Designing a Minibinder for the Archaeal Protein VapC9

A surface that mixes hydrocarbon with charge poses a double problem. A binder must cover the nonpolar side chains while supplying partners for any polar groups it takes out of water. The site on this target, an archaeal VapC9 PIN-like domain-containing protein, was such a surface, with leucines and valines lying among charged residues and exposed backbone.

Target sequence: MQKVLVDTCGWVAIVEAGLHLDQELSNLVGTFELVLLKSVEEELQEIQAQRAGTLLLDLLEKKSIQGEPPADAGNHTDDHLLALAKENSWPVITVDTGLKQRLVETGCQVIEVAQRRRLRMLK

The starting design was a helical minibinder of 65 residues: SRVARRLARKRRKGERFSADEIFELLSLLWEMDEQGADEAEFEEVRELYQEAADGNAFFIALRAQ

Structure prediction before any mutation:
Amino acid sequence: MQKVLVDTCGWVAIVEAGLHLDQELSNLVGTFELVLLKSVEEELQEIQAQRAGTLLLDLLEKKSIQGEPPADAGNHTDDHLLALAKENSWPVITVDTGLKQRLVETGCQVIEVAQRRRLRMLK
Amino acid sequence: SRVARRLARKRRKGERFSADEIFELLSLLWEMDEQGADEAEFEEVRELYQEAADGNAFFIALRAQ
């Protein structure tokens, strides 16, 4: 069972694409489990603040387990994702160029959304 | 499914989908994905989802994220 971290922008890109999420992820990493951090949850809540429902977040919650950032990781989502990815060797779904660069420089695996319909392992 | 039938009827009447209805389409799409639906059926629903999302203010703003 491969744990996979999801970044806020990564989830937004997946939702926007409406891609074959389970098929695409299983093709890349096999049997998997998405990990939802509290900081990502909070960011998704802010994105949908003008709506009564939490459908964007609800969909992710149904497909993921909750994860905790490591102690002393600070307050920034990018730092939480990087720390957990580094400690556990978990790939991260993101489309943020800055975070992708930090993950690659640290030796972490990145999964990105390509062509609004595919997931790809970066490097 | 009931969701697919309701939304298809709404589309035939030329009515726009709310953001919540578009998320219902996405939910349906991913249930089909989980259950191994035929590729052609999946793509048909995905195209409907994309068309609806392209015309919806919330989803347009979401794309700009």
């Amino acid at each position: 069972m491969q744990k996979v971290l999801v970044d806020t922008c990564g989830w937004v890109a997946i939702v926007e694409a409406g891609l074959h999420l389970d098929q695409e992820l299983s093709n890349l990493v096999g049997t998997f489990e998405l990990v939802l951090l509290k900081s990502v949850e909070e960011e998704l809540q802010e994105i949908q603040a003008q709506r009564a429902g939490t459908l964007l977040l609800d969909l992710l919650e149904k497909k993921s387990i909750q994860g905790e950032p490591p102690a002393d990781a600070g307050n920034h989502t990018d730092d939480h994702l990087l720390a957990l990815a580094k400690e556990n060797s978990w790939p991260v779904i993101t489309v943020d160029t800055g975070l992708k660069q930090r993950l690659v420089e640290t030796g972490c695996q990145v999964i990105e959304v390509a062509q609004r319909r595919r997931l790809r392992m970066l490097k | 499914s009931r969701v697919a039938r309701r939304l298809a009827r709404k589309r035939r009447k030329g009515e726009r989908f709310s953001a919540d209805e578009i998320f219902e389409l996405l939910s349906l799409l991913w249930e089909m994905d989980e259950q191994g639906a035929d590729e052609a059926e999946f793509e048909e629903v995905r195209e409907l989802y994309q068309e609806a999302a392209d015309g919806n203010a919330f989803f347009i703003a979401l794309r700009a994220q």

All structures and effects described here came from a structure prediction model, and binding was never measured. Each variant was made from, and compared with, the best design up to that point, called the parent.

1. The first variant was L29N/D33H. Binder Leu29 only grazed target Gly18, whereas Asp33 hydrogen-bonded to the target's His20 side chain and to the backbone of Leu21, Asp22 and Gln23. Computed binding went down sharply, and the model could not place the variant reliably. A carboxylate is well suited to accepting hydrogen bonds from backbone NH groups, and histidine probably could not substitute, although the loss of Leu29 may also have mattered.

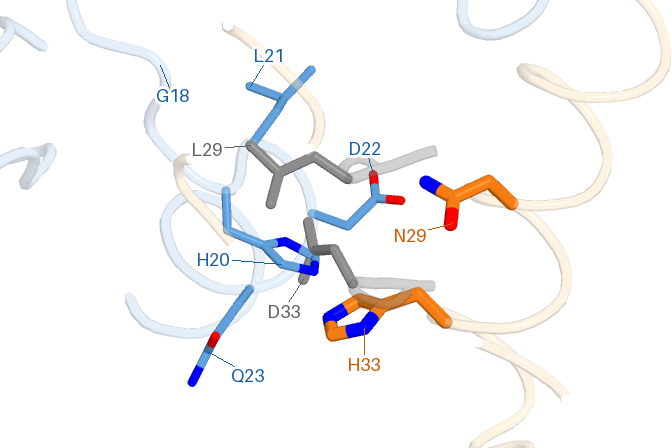
L29N/D33H beside target Gly18 and His20 to Gln23, with old side chains in gray, new ones in orange and target residues in blue. Throughout, dashed lines are the polar contacts of just the one model drawn; the discussion ignores those that don't recur across predictions.

2. In E34W/E39H, the binder exchanged Glu34, which formed a salt bridge with target Lys63, and Glu39, which hydrogen-bonded to target His20. The variant came out far behind in the prediction, with no dependable bound structure. Tryptophan cannot form a salt bridge, a possible cause that could not be separated from the change at 39.

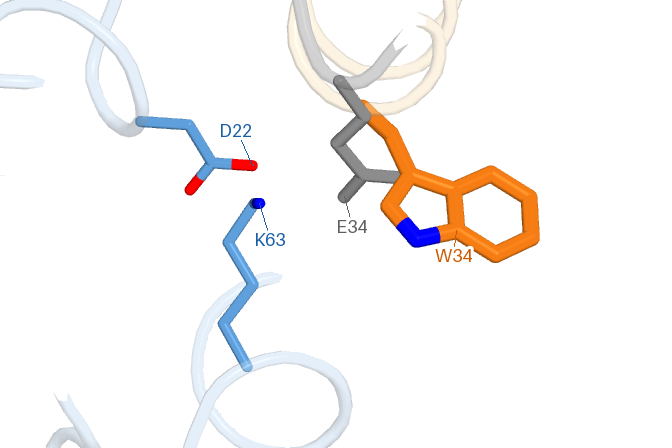
E34W with target Asp22 and Lys63.

3. D20L/R63Q altered binder Asp20, which rested against target Leu55, and Arg63, which formed a salt bridge with target Glu16. This was a poorer predicted binder. The new leucine hardly reached Leu55, and the glutamine kept a hydrogen bond to Glu16 without the charge pairing. Added hydrocarbon thus brought no added packing at 20, and either change could have caused the decline.

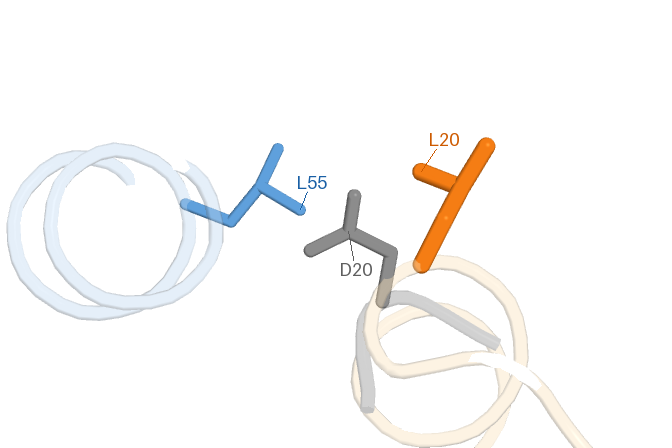
D20L with target Leu55.

4. R46W/Q50E changed neighbors on the binder's third helix. Arg46 hydrogen-bonded to the backbone of target Ala17, Gly18 and Arg116, and Gln50 to the backbone of target Glu16 and Ala17 and to Arg116. Computed binding fell a long way. Tryptophan lay against target Gly18 and Arg117 but kept only the bond to Ala17, while the glutamate held no lasting contact. An indole probably could not replace arginine's fan of hydrogen-bond donors, and a negative charge near target Glu16 may have added to the cost.

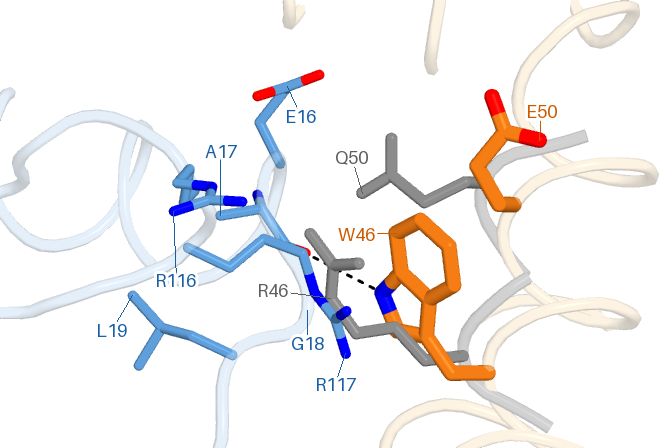
R46W/Q50E with target Glu16 to Leu19, Arg116 and Arg117.

5. E39K/F59W reversed the charge of binder Glu39, the partner of target His20, and enlarged Phe59, which skimmed target Val15. The variant came out about level with the parent in the prediction and was not kept. Lysine made little contact with His20, while tryptophan settled against Val15. Either the Glu39 bond was worth little or the new packing offset its loss.

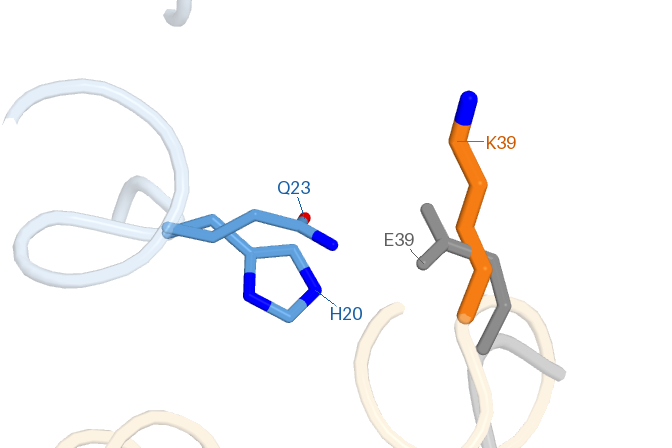
E39K with target His20 and Gln23.

6. F23L/E44R replaced binder Phe23, which lay on target Leu55, Leu56 and Leu59, and Glu44, which had no persistent contact with the target. Computed binding went up, and the variant became the parent. Leu23 covered the same leucines, binder Ser27 now met target Leu59, and binder Phe58 reached target Leu56. The smaller side chain may have let its neighbors settle closer, though Arg44, still clear of the target, could have helped indirectly.

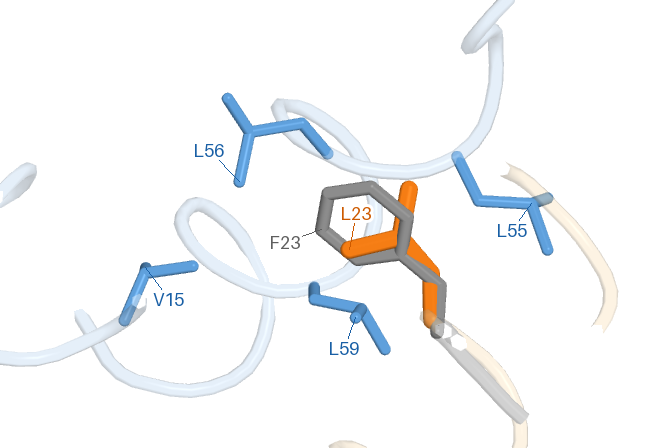
F23L with target Val15, Leu55, Leu56 and Leu59.

7. In F42H/E43R, the binder positions concerned were Phe42, stacked against target His20, and Glu43, salt-bridged to target Arg117. The result was a much poorer predicted binder. Histidine still touched His20, but the arginine found no partner, and binder Asp33 lost its hydrogen bond to His20. Placing a positive charge near Arg117 and disturbing the surroundings of His20 were both plausible causes.

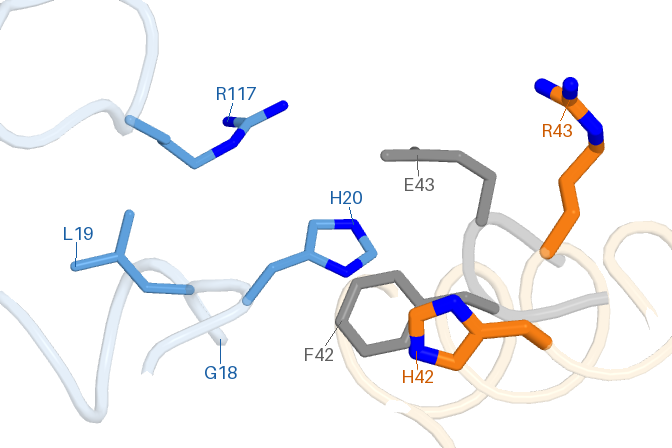
F42H/E43R with target Gly18, Leu19, His20 and Arg117.

8. L23E/F42H combined a change at binder Leu23, seated on target Leu55, Leu56 and Leu59, with the same substitution of Phe42 beside target His20. The variant finished far behind in the prediction, and its position on the target was uncertain. Burying a carboxylate among leucines is expected to be costly because nothing replaces its lost water, but F42H may have shared the blame.

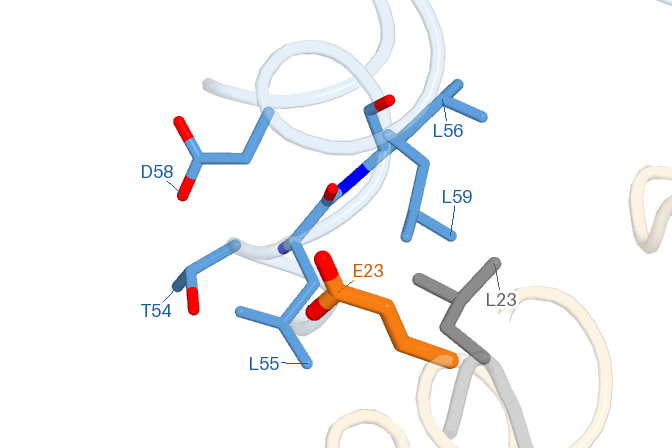
L23E, laid onto the parent's pose, with target Thr54, Leu55, Leu56, Asp58 and Leu59.

9. S27V/W30R involved binder Ser27, against target Leu59, and Trp30, which spanned target Leu21, Leu59, Leu60 and Lys63. Computed binding dropped steeply, and no trustworthy complex emerged. Arginine would trade a broad nonpolar ring for a positive charge beside Lys63, the likelier explanation. Valine, which branches close to the backbone, may also have crowded position 27.

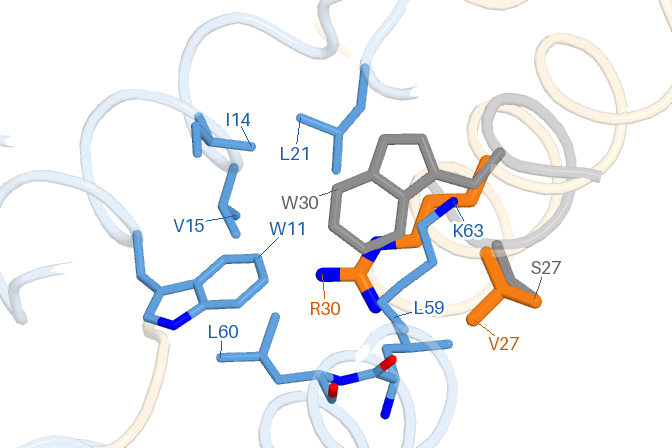
S27V/W30R, laid onto the parent's pose, with target Trp11, Ile14, Val15, Leu21, Leu59, Leu60 and Lys63.

10. With E34Y/A61I, larger side chains took the places of binder Glu34, paired with target Lys63, and Ala61, which touched target Arg51. This made a far poorer predicted binder, without a well-defined placement. Like tryptophan before it, tyrosine could not supply the negative charge at 34, which suggested that the salt bridge mattered. Isoleucine might equally have been too bulky beside Arg51.

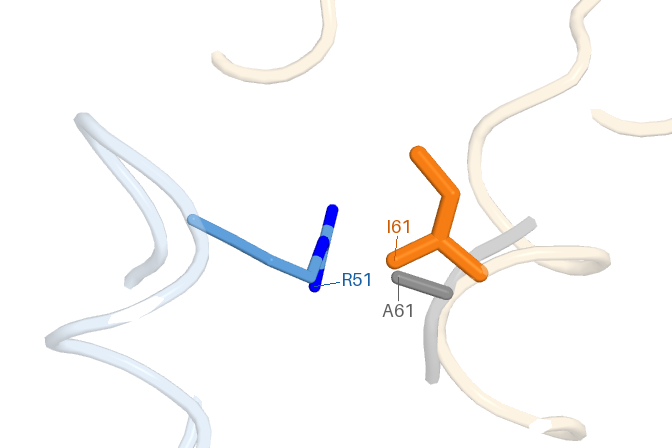
A61I with target Arg51.

11. L29Y/L62I changed binder Leu29, at the fringe of target Gly18, and Leu62, which rested on target Val12 and Val15. In the prediction it came out far behind, and the model settled on no clear binding arrangement. Isoleucine has leucine's size but a different branch point, and may have fitted the valines badly. Leu29 might instead have supported the binder's own fold, since its slight target contact explained little.

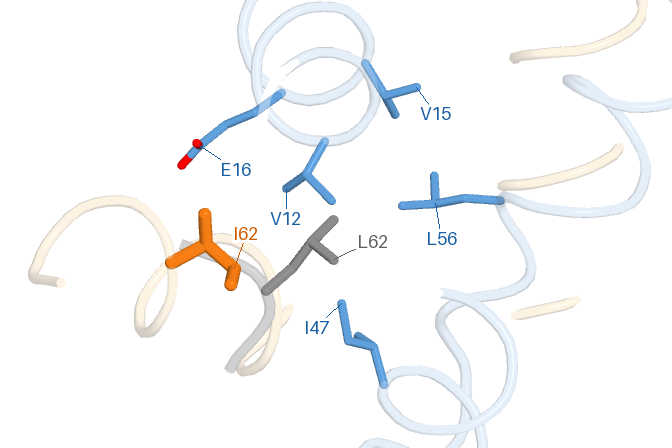
L62I with target Val12, Val15, Glu16, Ile47 and Leu56.

12. S27A/D54E removed the hydroxyl of binder Ser27, next to target Leu59, and lengthened Asp54, which did not engage the target. The variant was a better predicted binder, and both changes were carried forward. Ala27 kept the contact with Leu59, and Glu54 remained free. Alanine plausibly suited a tight nonpolar spot, but both new residues also favor helices more than those they replaced, so the contacts alone did not identify the cause.

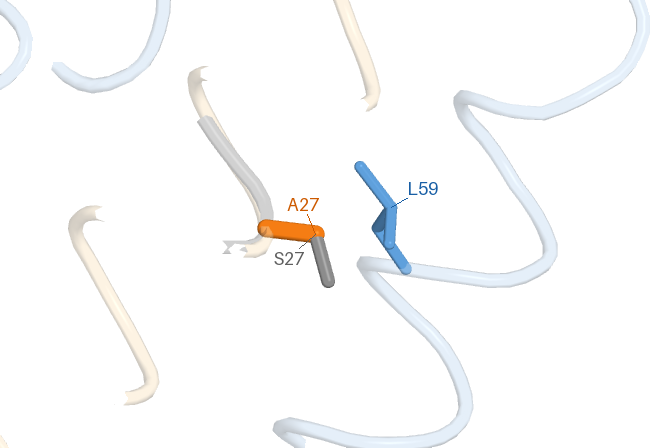
S27A with target Leu59.

13. E39D/F58Y shortened binder Glu39, by then hydrogen-bonded to target His20 and Gln23, and added a hydroxyl to Phe58, which lay on target Arg51, Gly53 and Leu56. Computed binding went down markedly. Aspartate scarcely reached either partner, tyrosine retained only Arg51, and binder Leu23 lost target Leu56. Because a variant with lysine at 39 had been tolerated, suspicion fell more on the hydroxyl, which may have pushed the ring off its seat.

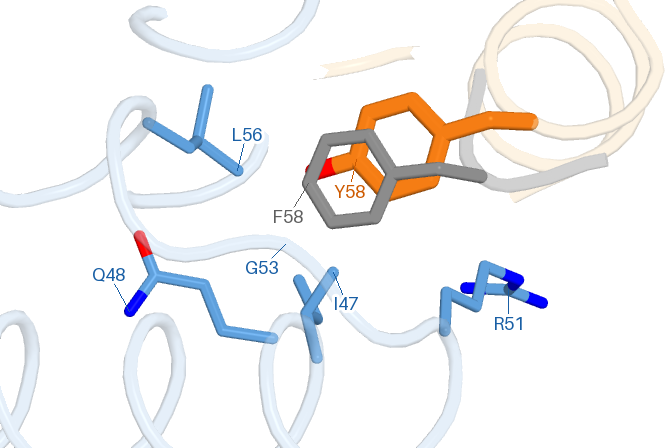
F58Y with target Ile47, Gln48, Arg51, Gly53 and Leu56.

14. In D20H/Y49I, both original binder residues gripped target backbone. Asp20 now hydrogen-bonded to that of Thr54 and Leu55, as well as to the Thr54 side chain, while Tyr49 bonded to that of Val15 and covered Gly18. The variant came out behind in the prediction. Histidine merely leaned on target Leu55, and isoleucine made no sustained contact. The lost hydrogen bonds were the likely reason, with the share of each position unknown.

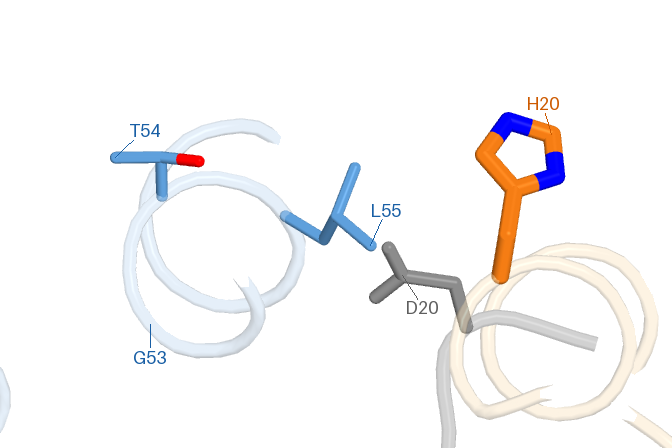
D20H with target Gly53, Thr54 and Leu55.

15. F17L/Q50L put leucine at binder Phe17, a loop residue without regular target contact, and at Gln50, which hydrogen-bonded to the backbone of target Ala17. Computed binding rose, making this variant the parent. Leu17 stayed off the target, and Leu50 only brushed target Glu16 and Ala17. The glutamine's bond appeared dispensable, but the contacts did not account for the gain.

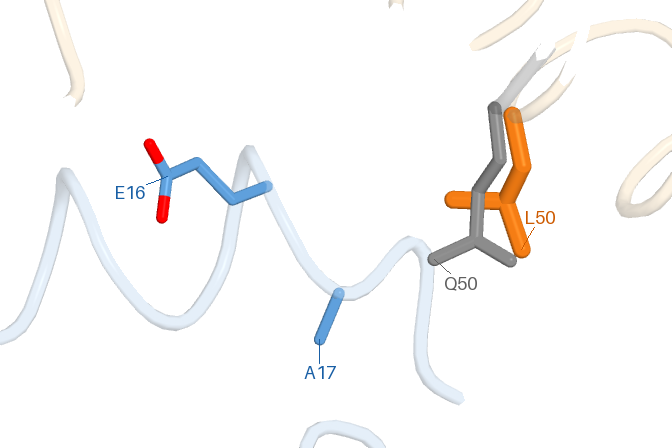
Q50L with target Glu16 and Ala17.

16. D33Q/F42L returned to target His20, which binder Phe42 lay against and Asp33 hydrogen-bonded while also holding the backbone of target Leu21 to Gln23. The variant was a considerably poorer predicted binder. Glutamine kept the bonds to His20, Leu21 and Asp22 but not Gln23, leucine nearly lost touch with His20, and binder Glu39 no longer bonded to that histidine. This region seemed to need both a short charged acceptor and a flat nonpolar ring, though neither was changed alone.

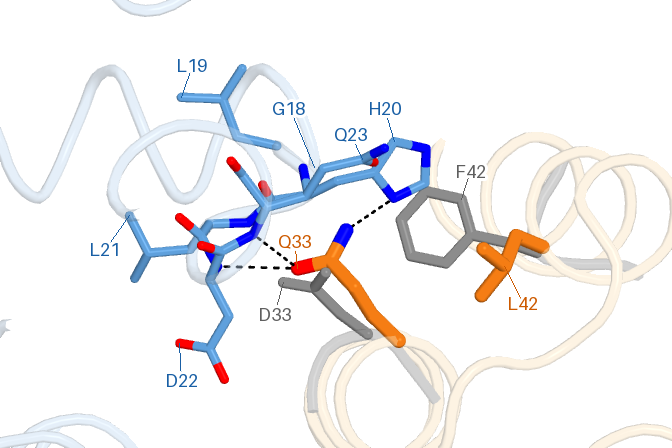
D33Q/F42L with target Gly18 to Gln23.

17. R46L/F58W replaced binder Arg46, bonded to the backbone of target Ala17, Gly18 and Arg116, and Phe58, seated on target Arg51, Gly53 and Leu56. Computed binding went down heavily. Leucine only touched target Arg117, and tryptophan kept Arg51 and Leu56 but lost Gly53. As in variant 4, removing the arginine probably left backbone carbonyls without donors, and as in variant 13, a larger ring may have fitted less well at 58.

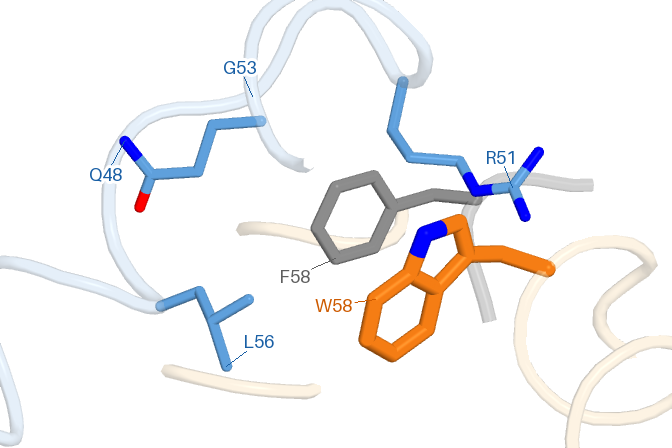
F58W with target Gln48, Arg51, Gly53 and Leu56.

The best design overall was variant 15, which carried F17L/F23L/S27A/E44R/Q50L/D54E. It was a far better predicted binder than the starting design, and its interface was modelled with confidence.

Final sequence: SRVARRLARKRRKGERLSADEILELLALLWEMDEQGADEAEFERVRELYLEAAEGNAFFIALRAQ

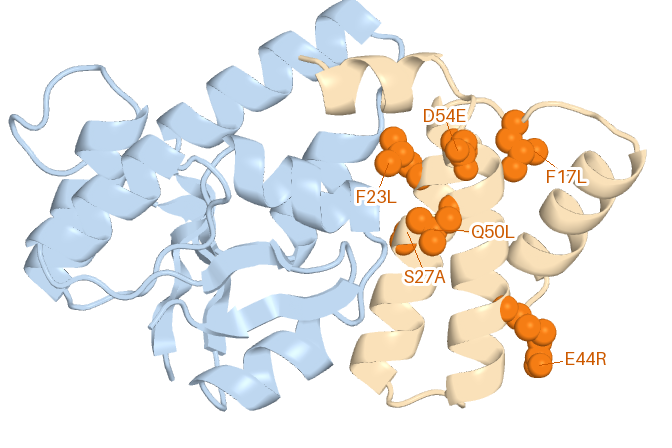
The final complex, with the target in pale blue, the binder in pale orange and side chains that differ from the start as orange spheres.

Because changes came in pairs, the preferences at single positions remained inferences. The predictions favored closely fitted nonpolar side chains over the target's leucines: binder Leu23 on Leu55, Leu56 and Leu59, a small Ala27 on Leu59, and a broad Trp30 across Leu21, Leu59 and Leu60. They also favored keeping binder Phe58 against target Arg51 and Leu56, Ala61 beside Arg51, Leu62 on Val12 and Phe42 on His20.

Around this packing, they favored polar groups matched to the target's backbone, with binder Asp20 at Thr54 and Leu55, Asp33 at Leu21 to Gln23, Arg46 at Ala17, Gly18 and Arg116, and Tyr49 at Val15. Binder Glu34, Glu43 and Arg63 supplied opposite charges for target Lys63, Arg117 and Glu16, respectively, while positions 39 and 50 appeared more forgiving. The predictions weighed against putting charge on the leucine patch, enlarging the residues at 58 or 61, replacing Leu29, and giving up salt bridges or the backbone hydrogen bonds of Asp20, Asp33, Arg46 and Tyr49.